The target was a DUF2147 domain-containing protein: MWRNPKDNVRVEIKSCGASTCGVVVYASPKAQADARKSGYDTLIGQQLLREFEPIGNGAMRGKVFVPTLKVTLSGTAEFIDARTMRAKGCVLGKVLCKSQIWTRVDTVTAGTSRVSS

The starting binder was a nanobody, numbered sequentially along its chain: EVQLVESGGGLVQPGGSLRLSCAASGFTITTKDFIHWVRRAPGKGEELVARIFPLIDITYYADSVKGRFTISADISKNTAYLQMNSLRVEDTAVYYCARESGRRRRGLLDRDAFHWGQGTLVTVSS

Predicted starting complex, target first:
């Protein structure tokens, strides 16, 4: 599970057909309210990262969906390490780009603990 | 010298199992590498069979092999694997492993976006 810098959205990264996607599994009450103003009943289950394909060396390229703006951008995800991902979205081809550092957070399972370290 | 060497192919009956190995030499497989298994049946094009991104443990499988094949990577052994169970005649092909190093960015500059193995033949026949 991966969180954005504000930790108001978290996604799970998984396979979606032949590509990789990032699906919202958590959104803060404020993020949900903002999504409803943009016409989405819920943010949970939305694919923010879509059609991602490998481009080598721990990086992927695909599409980034921004629900509050109702736009889909070209984007990249660079996995710096097992806990850190740089997500980048660009408009006008490659002229205007913004990036965010997403960090991995562990999922706590009630009543069951898997020691993976 | 950089190379990938596949092994574990052979003749097997339908319903049988094989484990393919893909050993790297001349470079180290890291958790940031995308490892692919691709197959080519006689007279057919290439089919992506499976892919793994070990850093975050993301896998892909073609619909034709889901539930029967398992891709894995053992970084400490510099080797990737394809466990093939419940084999069918349709699985007969030459199987290649490949390490992706930038092919999707390459279009113009890098002829060696992938490191490919030589292939190992899998024949499934009664």
């Amino acid at each position: 599970m991966w969180r954005n810098p504000k930790d108001n959205v978290r996604v799970e990264i998984k396979s979606c057909g032949a590509s990789t996607c990032g699906v919202v599994v958590y959104a803060s009450p404020k993020a949900q309210a903002d999504a409803r103003k943009s016409g989405y009943d819920t943010l949970i289950g939305q694919q923010l990262l879509r059609e991602f394909e490998p481009i080598g060396n721990g990086a992927m390229r695909g599409k980034v969906f921004v629900p509050t703006l109702k736009v889909t951008l070209s984007g990249t995800a660079e996995f710096i390490d097992a806990r850190t991902m740089r997500a980048k979205g660009c408009v006008l081809g490659k002229v205007l780009c913004k990036s965010q550092i997403w960090t991995r957070v562990d999922t706590v399972t009630a009543g069951t603990s898997r020691v993976s370290s | 010298e950089v190379q990938l060497v596949e092994s574990g192919g052979g003749l097997v009956q339908p319903g049988g199992s094989l484990r393919l190995s893909c050993a790297a030499s001349g470079f180290t497989i890291t958790t940031k590498d995308f490892i692919h298994w691709v197959r080519r049946a006689p007279g057919k094009g290439e089919e992506l069979v499976a892919r793994i991104f070990p850093l975050i443990d993301i896998t892909y499988y073609a619909d034709s092999v889901k539930g029967r094949f398992t891709i894995s990577a053992d970084i400490s052994k510099n080797t990737a694997y394809l466990q093939m169970n419940s084999l069918r005649v349709e699985d007969t092909a030459v199987y290649y492993c490949a390490r992706e190093s930038g092919r999707r960015r390459r279009g113009l500059l890098d002829r060696d976006a992938f490191h490919w193995g030589q292939g190992t033949l899998v024949t499934v026949s009664s």

All structures and changes in binding described here were computed, not measured.

## Variant 1: Ile56Val

Ile56Val, in CDR2, gave a predicted loss relative to the starting design. Isoleucine had rested against target Trp2 and Phe79. Valine is one carbon shorter and may have filled the space beside these aromatic rings less well, but the variant could not be placed on the target with confidence, so this explanation remained tentative. Ile56 was retained.

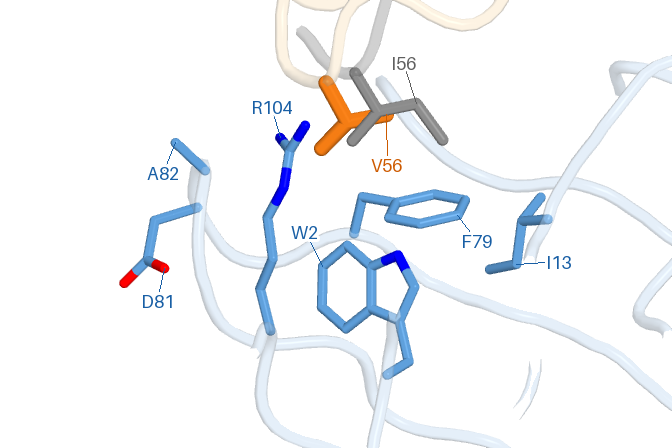
Binder Ile56Val, with the old side chain in gray, the new one in orange and target residues, including Trp2 and Phe79, in blue. Only one of the repeated predictions is pictured each time, with dashes for its possible hydrogen bonds; the discussion ignores those that don't recur across predictions.

## Variant 2: Arg104Ala

The CDR3 replacement Arg104Ala produced a large predicted gain, and this variant became the working design. Arginine had formed a salt bridge with target Glu53, whereas alanine made no persistent contact. Elsewhere, binder Glu100 gained contact with target Gly56, binder Arg105 formed a hydrogen bond to the backbone of target Pro54, and binder Ile58 lost contact with target Lys14. Removing the long, charged side chain may have let the loop settle into a position worth more than the salt bridge.

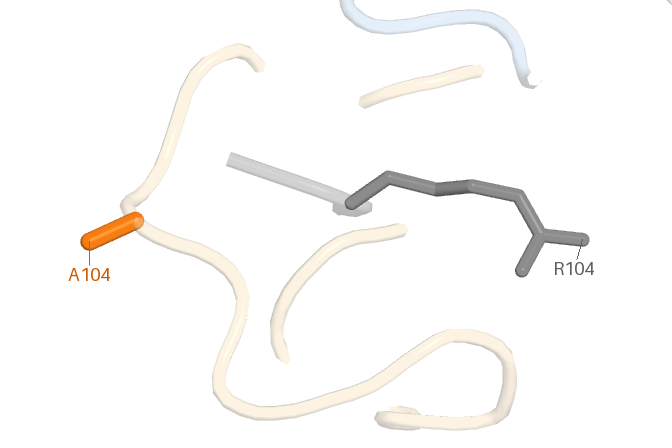
Binder Arg104Ala, with the old binder superimposed on the new pose and no target residue near enough to draw.

## Variant 3: Ser101Thr

Ser101Thr, in CDR3, scored about level with the working design and was not carried forward. Neither residue touched the target consistently, so the added methyl group had no evident partner. Binder Arg105 lost its hydrogen bond to target Pro54 and came near the likewise positive target Arg61, without a clear net cost.

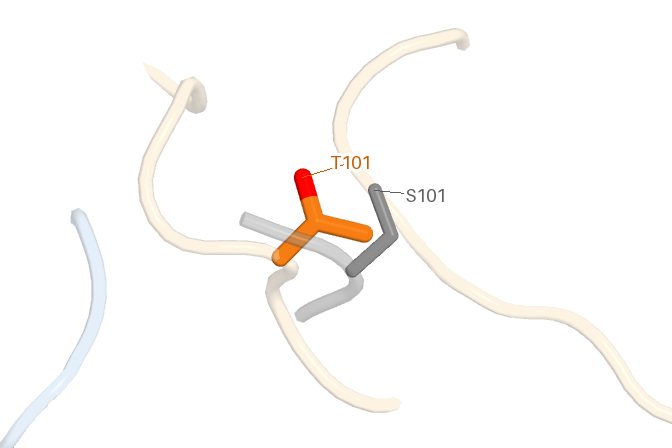
Binder Ser101Thr, with no target residue close enough to be shown.

## Variant 4: Ile58Leu

Ile58Leu, in CDR2, was predicted to strengthen binding and was adopted. Isoleucine had contacted only target Ile13, while leucine also reached Lys14 and Thr20 on the target's strands. Because the two side chains are alike in size and hydrophobicity, the gain probably reflected shape: leucine branches farther from the backbone and may have fitted this surface more closely.

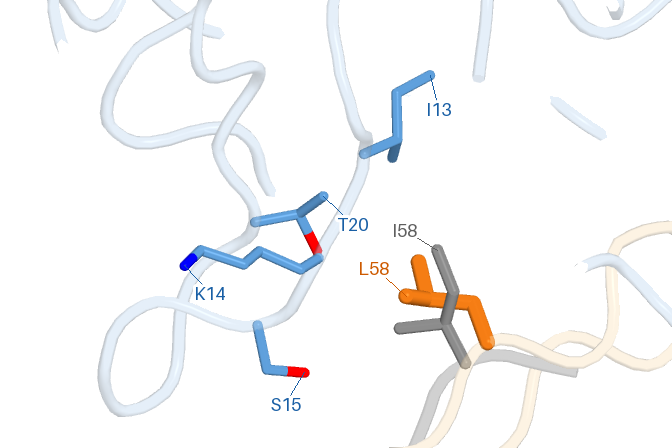
Binder Ile58Leu beside target Ile13, Lys14, Ser15 and Thr20.

## Variant 5: Glu100Pro

The predicted effect of Glu100Pro, in CDR3, was positive, and it joined the working design. Both residues lay against target Ile55 and Gly56, and binder His36 gained contact with target Pro54. Proline removed a charge from beside an uncharged stretch of the target and restricted the loop backbone. Either property could have helped, and this variant did not separate them.

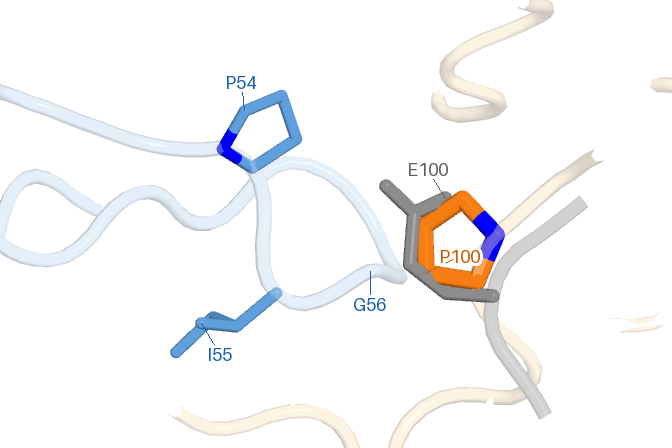
Binder Glu100Pro alongside target Pro54, Ile55 and Gly56.

## Variant 6: Phe53Gln

With Phe53Gln in CDR2, the binder scored far below the working design. Phenylalanine had packed against target Gly58 and Phe79, which glutamine only grazed. Binder Phe34 also lost contact with target Gly56 and Ala59. A flat ring can cover both the exposed backbone of a glycine and a nearby aromatic group, and the flexible, polar amide apparently could not. Phe53 was kept.

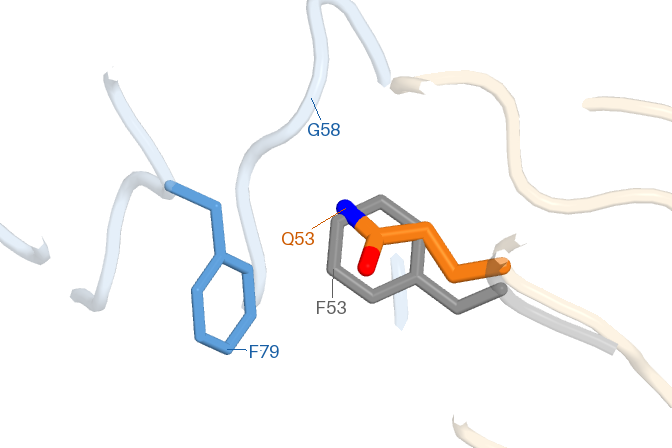
Binder Phe53Gln with target Gly58 and Phe79.

## Variant 7: Lys32Tyr

Lys32Tyr, in CDR1, left predicted binding essentially unchanged, and lysine stayed. Tyrosine preserved the contacts with target Asn57, Gly58 and Ile80, the backbone-to-backbone hydrogen bond with Gly58, and a hydrogen bond to the Ile80 backbone. The positive charge therefore seemed dispensable, and an aromatic ring offered no evident advantage.

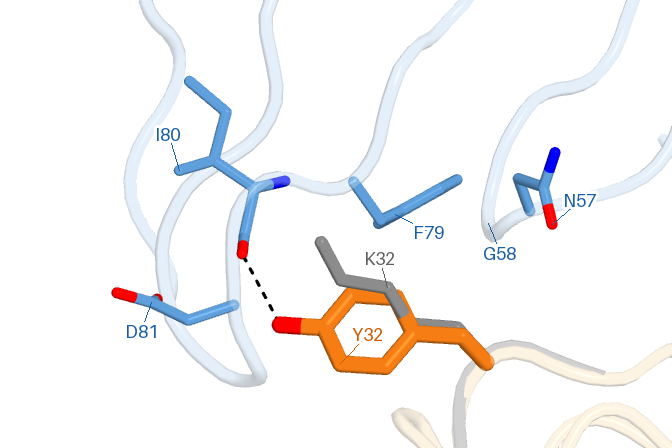
Binder Lys32Tyr near target Asn57, Gly58 and Ile80.

## Variant 8: Ile56Tyr

A large predicted loss followed Ile56Tyr, which was set aside. Tyrosine still touched target Trp2, but left Phe79 and met Ile13 and Arg104 of the target instead. Binder Phe34 also lost contact with target Gly56. The longer, hydroxyl-bearing ring may have been unable to occupy the space that isoleucine filled. Together with the valine result, this suggested a site selective for size and shape.

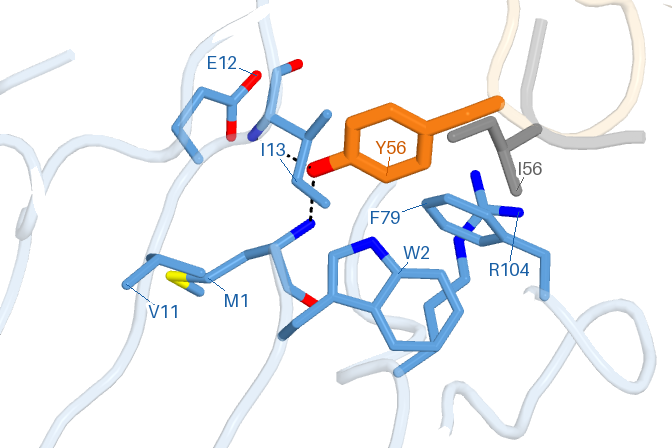
Binder Ile56Tyr among target residues including Trp2, Ile13, Phe79 and Arg104.

## Variant 9: Gly102Val

Gly102Val, in CDR3, made the nanobody less likely to bind, by the model, and was not adopted. Glycine had brushed target Ile55 and Gly56, while valine brushed only Ile55, and binder Phe34 lost contact with target Gly56. Binder Arg105, which by now lay near target Arg61 in the working design, moved away from that like charge. Any relief was apparently outweighed, perhaps because a branched residue restricted the loop's shape.

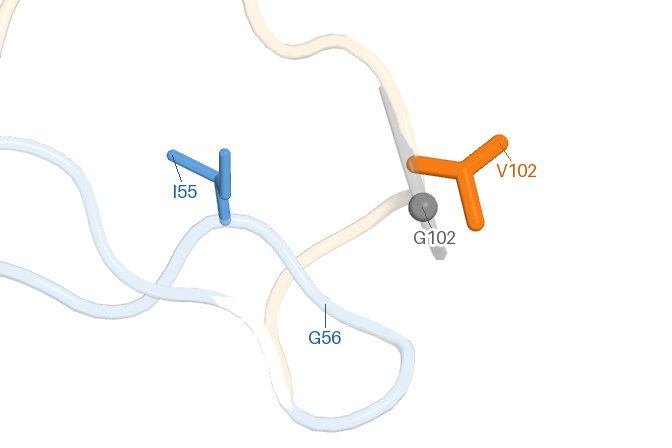
Binder Gly102Val next to target Ile55 and Gly56.

## Variant 10: Gly102Phe

Gly102Phe scored below the working design, so glycine again remained. The ring found no lasting partner on the target, and glycine's light contacts with target Ile55 and Gly56 disappeared. As with valine, binder Arg105 parted from target Arg61. The added hydrophobic bulk seemed to disturb the loop without supplying any packing in return.

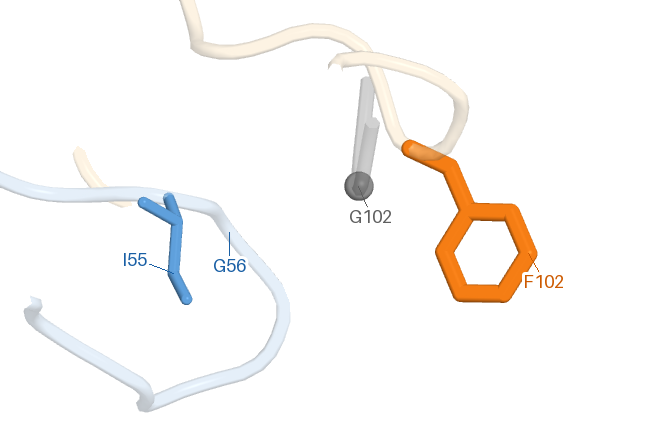
Binder Gly102Phe with target Ile55 and Gly56.

## Variant 11: Arg51Asn

Arg51Asn, in CDR2, was predicted to weaken binding and was dropped. Arginine had donated a hydrogen bond to the backbone of target Ala18 and leaned against target Pro54, linking two segments of the site. Asparagine held neither contact. Although it can also donate hydrogen bonds, it was probably too short to reach.

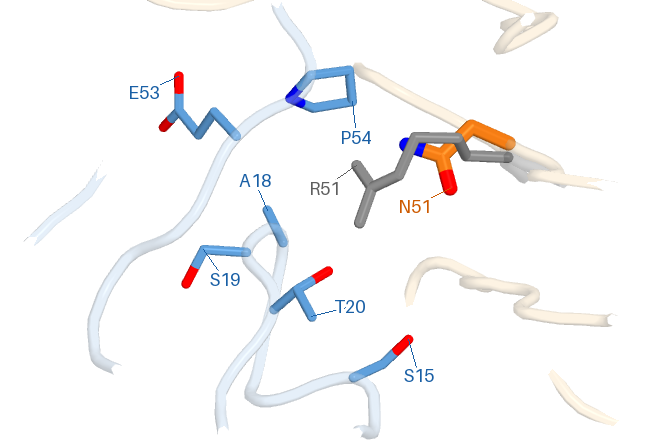
Binder Arg51Asn and nearby target residues, including Ala18, Glu53 and Pro54.

## Variant 12: Leu55Val

The predicted effect of Leu55Val, in CDR2, was roughly neutral, and leucine was retained. Valine kept the contacts with target Asp81 and Ala82 but no longer reached target Phe79. That contact appeared expendable from this position, possibly because binder Phe53 and Ile56 also covered the ring.

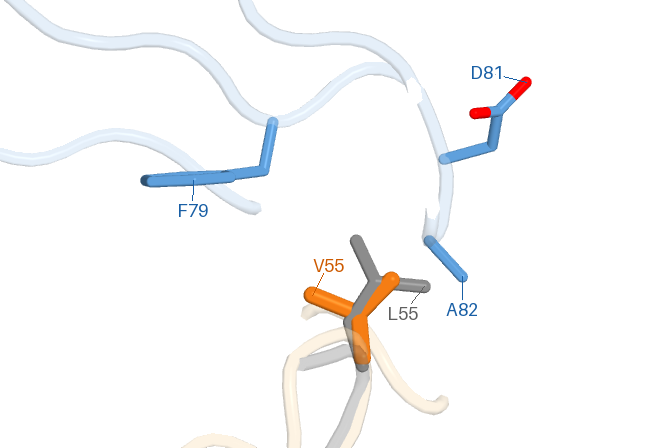
Binder Leu55Val beside target Phe79, Asp81 and Ala82.

## Variant 13: Lys32Leu

Lys32Leu brought neither a clear predicted gain nor a loss and was not taken forward. Leucine maintained the packing against target Asn57 and Gly58 and the main-chain hydrogen bond with Gly58, but gave up both the packing and the hydrogen bond at target Ile80. The Ile80 interactions thus seemed to add little. The Gly58 bond, which uses no side-chain atoms, persisted with all three residues examined.

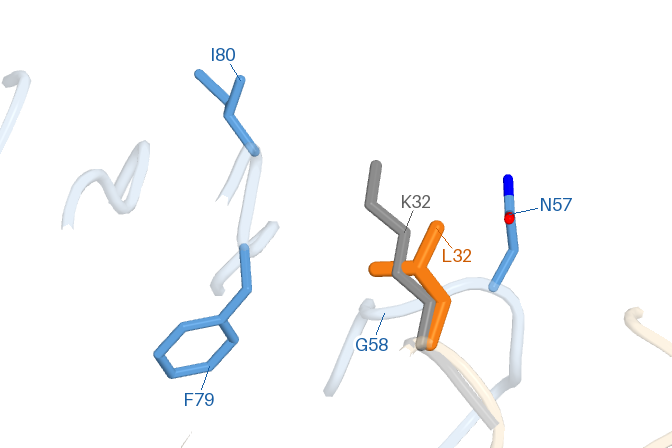
Binder Lys32Leu with target Asn57, Gly58, Phe79 and Ile80.

## Variant 14: Arg51Ser

Arg51Ser had a strongly negative predicted effect, and arginine was kept. Like asparagine, serine lost the contacts with target Ala18 and Pro54. This time the changes spread: binder Phe34 separated from target Gly56 and Ala59, and binder His36 from target Pro54. These further losses may explain the larger penalty, and suggested that Arg51 also helped support its neighbors' packing.

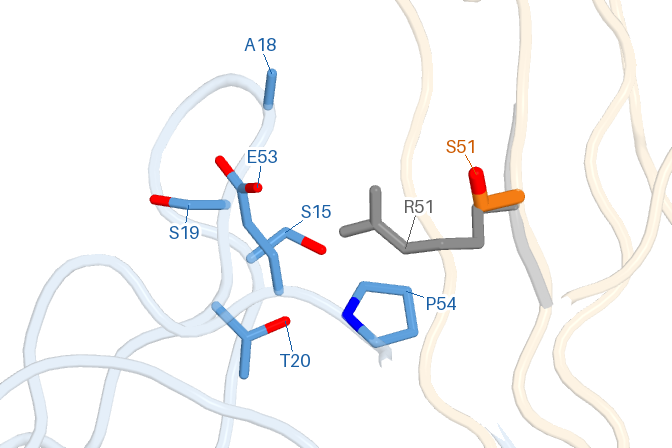
Binder Arg51Ser near target Ser15, Ala18, Thr20 and Pro54.

## Variant 15: Gly102Tyr

Gly102Tyr resulted in a predicted loss and was not retained. Tyrosine did pack against target Gly56 and Asn57, but binder Ala104 lost a contact with target Ile55 that it had acquired in the working design, and binder Arg105 again moved from target Arg61. All three replacements at this position scored below glycine, whether or not they touched the target, which pointed to a need for its small size or backbone freedom.

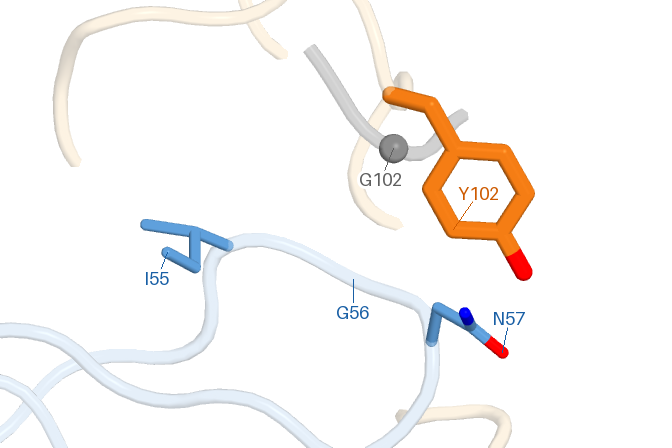
Binder Gly102Tyr alongside target Ile55, Gly56 and Asn57.

## Final design

The best design was variant 5, which carried Ile58Leu/Glu100Pro/Arg104Ala. It scored far above the starting design, and its interface was modelled with confidence.

Final sequence: EVQLVESGGGLVQPGGSLRLSCAASGFTITTKDFIHWVRRAPGKGEELVARIFPLIDLTYYADSVKGRFTISADISKNTAYLQMNSLRVEDTAVYYCARPSGRARRGLLDRDAFHWGQGTLVTVSS

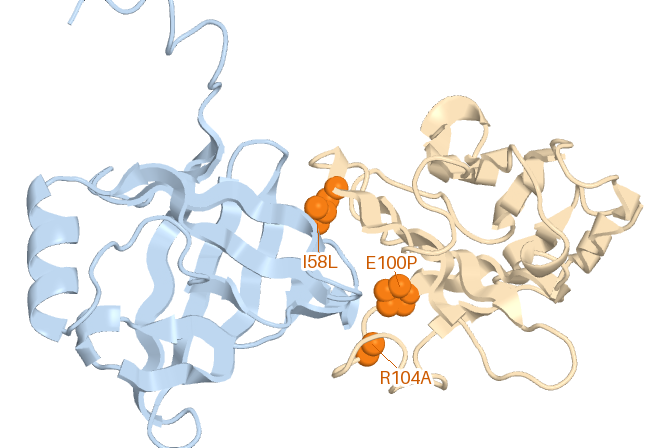
The whole final complex, with the target in pale blue, the binder in pale orange and the side chains that differ from the start as orange spheres.

## What the predictions favored

The predictions favored a binder that covered target Trp2, Phe79 and the Pro54 to Met60 segment with closely fitting, mostly nonpolar side chains. In CDR2, this meant an aromatic ring at position 53, isoleucine at 56, leucine at 58 against target Ile13 and Lys14, and the long reach of arginine at 51. Binder Phe34, His36, Thr59 and Tyr60 also formed part of the interface, although their preferences were not tested. In CDR3, compact, uncharged residues were preferred: proline at 100, glycine at 102 and alanine at 104. Binder positions 32, 55 and 101 tolerated the replacements tried.

The changes to avoid in the binder, by the model, were shortening Arg51, exchanging Phe53 for a polar side chain, shrinking or enlarging Ile56, and adding bulk at Gly102. Glutamate at 100 and arginine at 104 were also disfavored, even though that arginine could form a salt bridge with the target.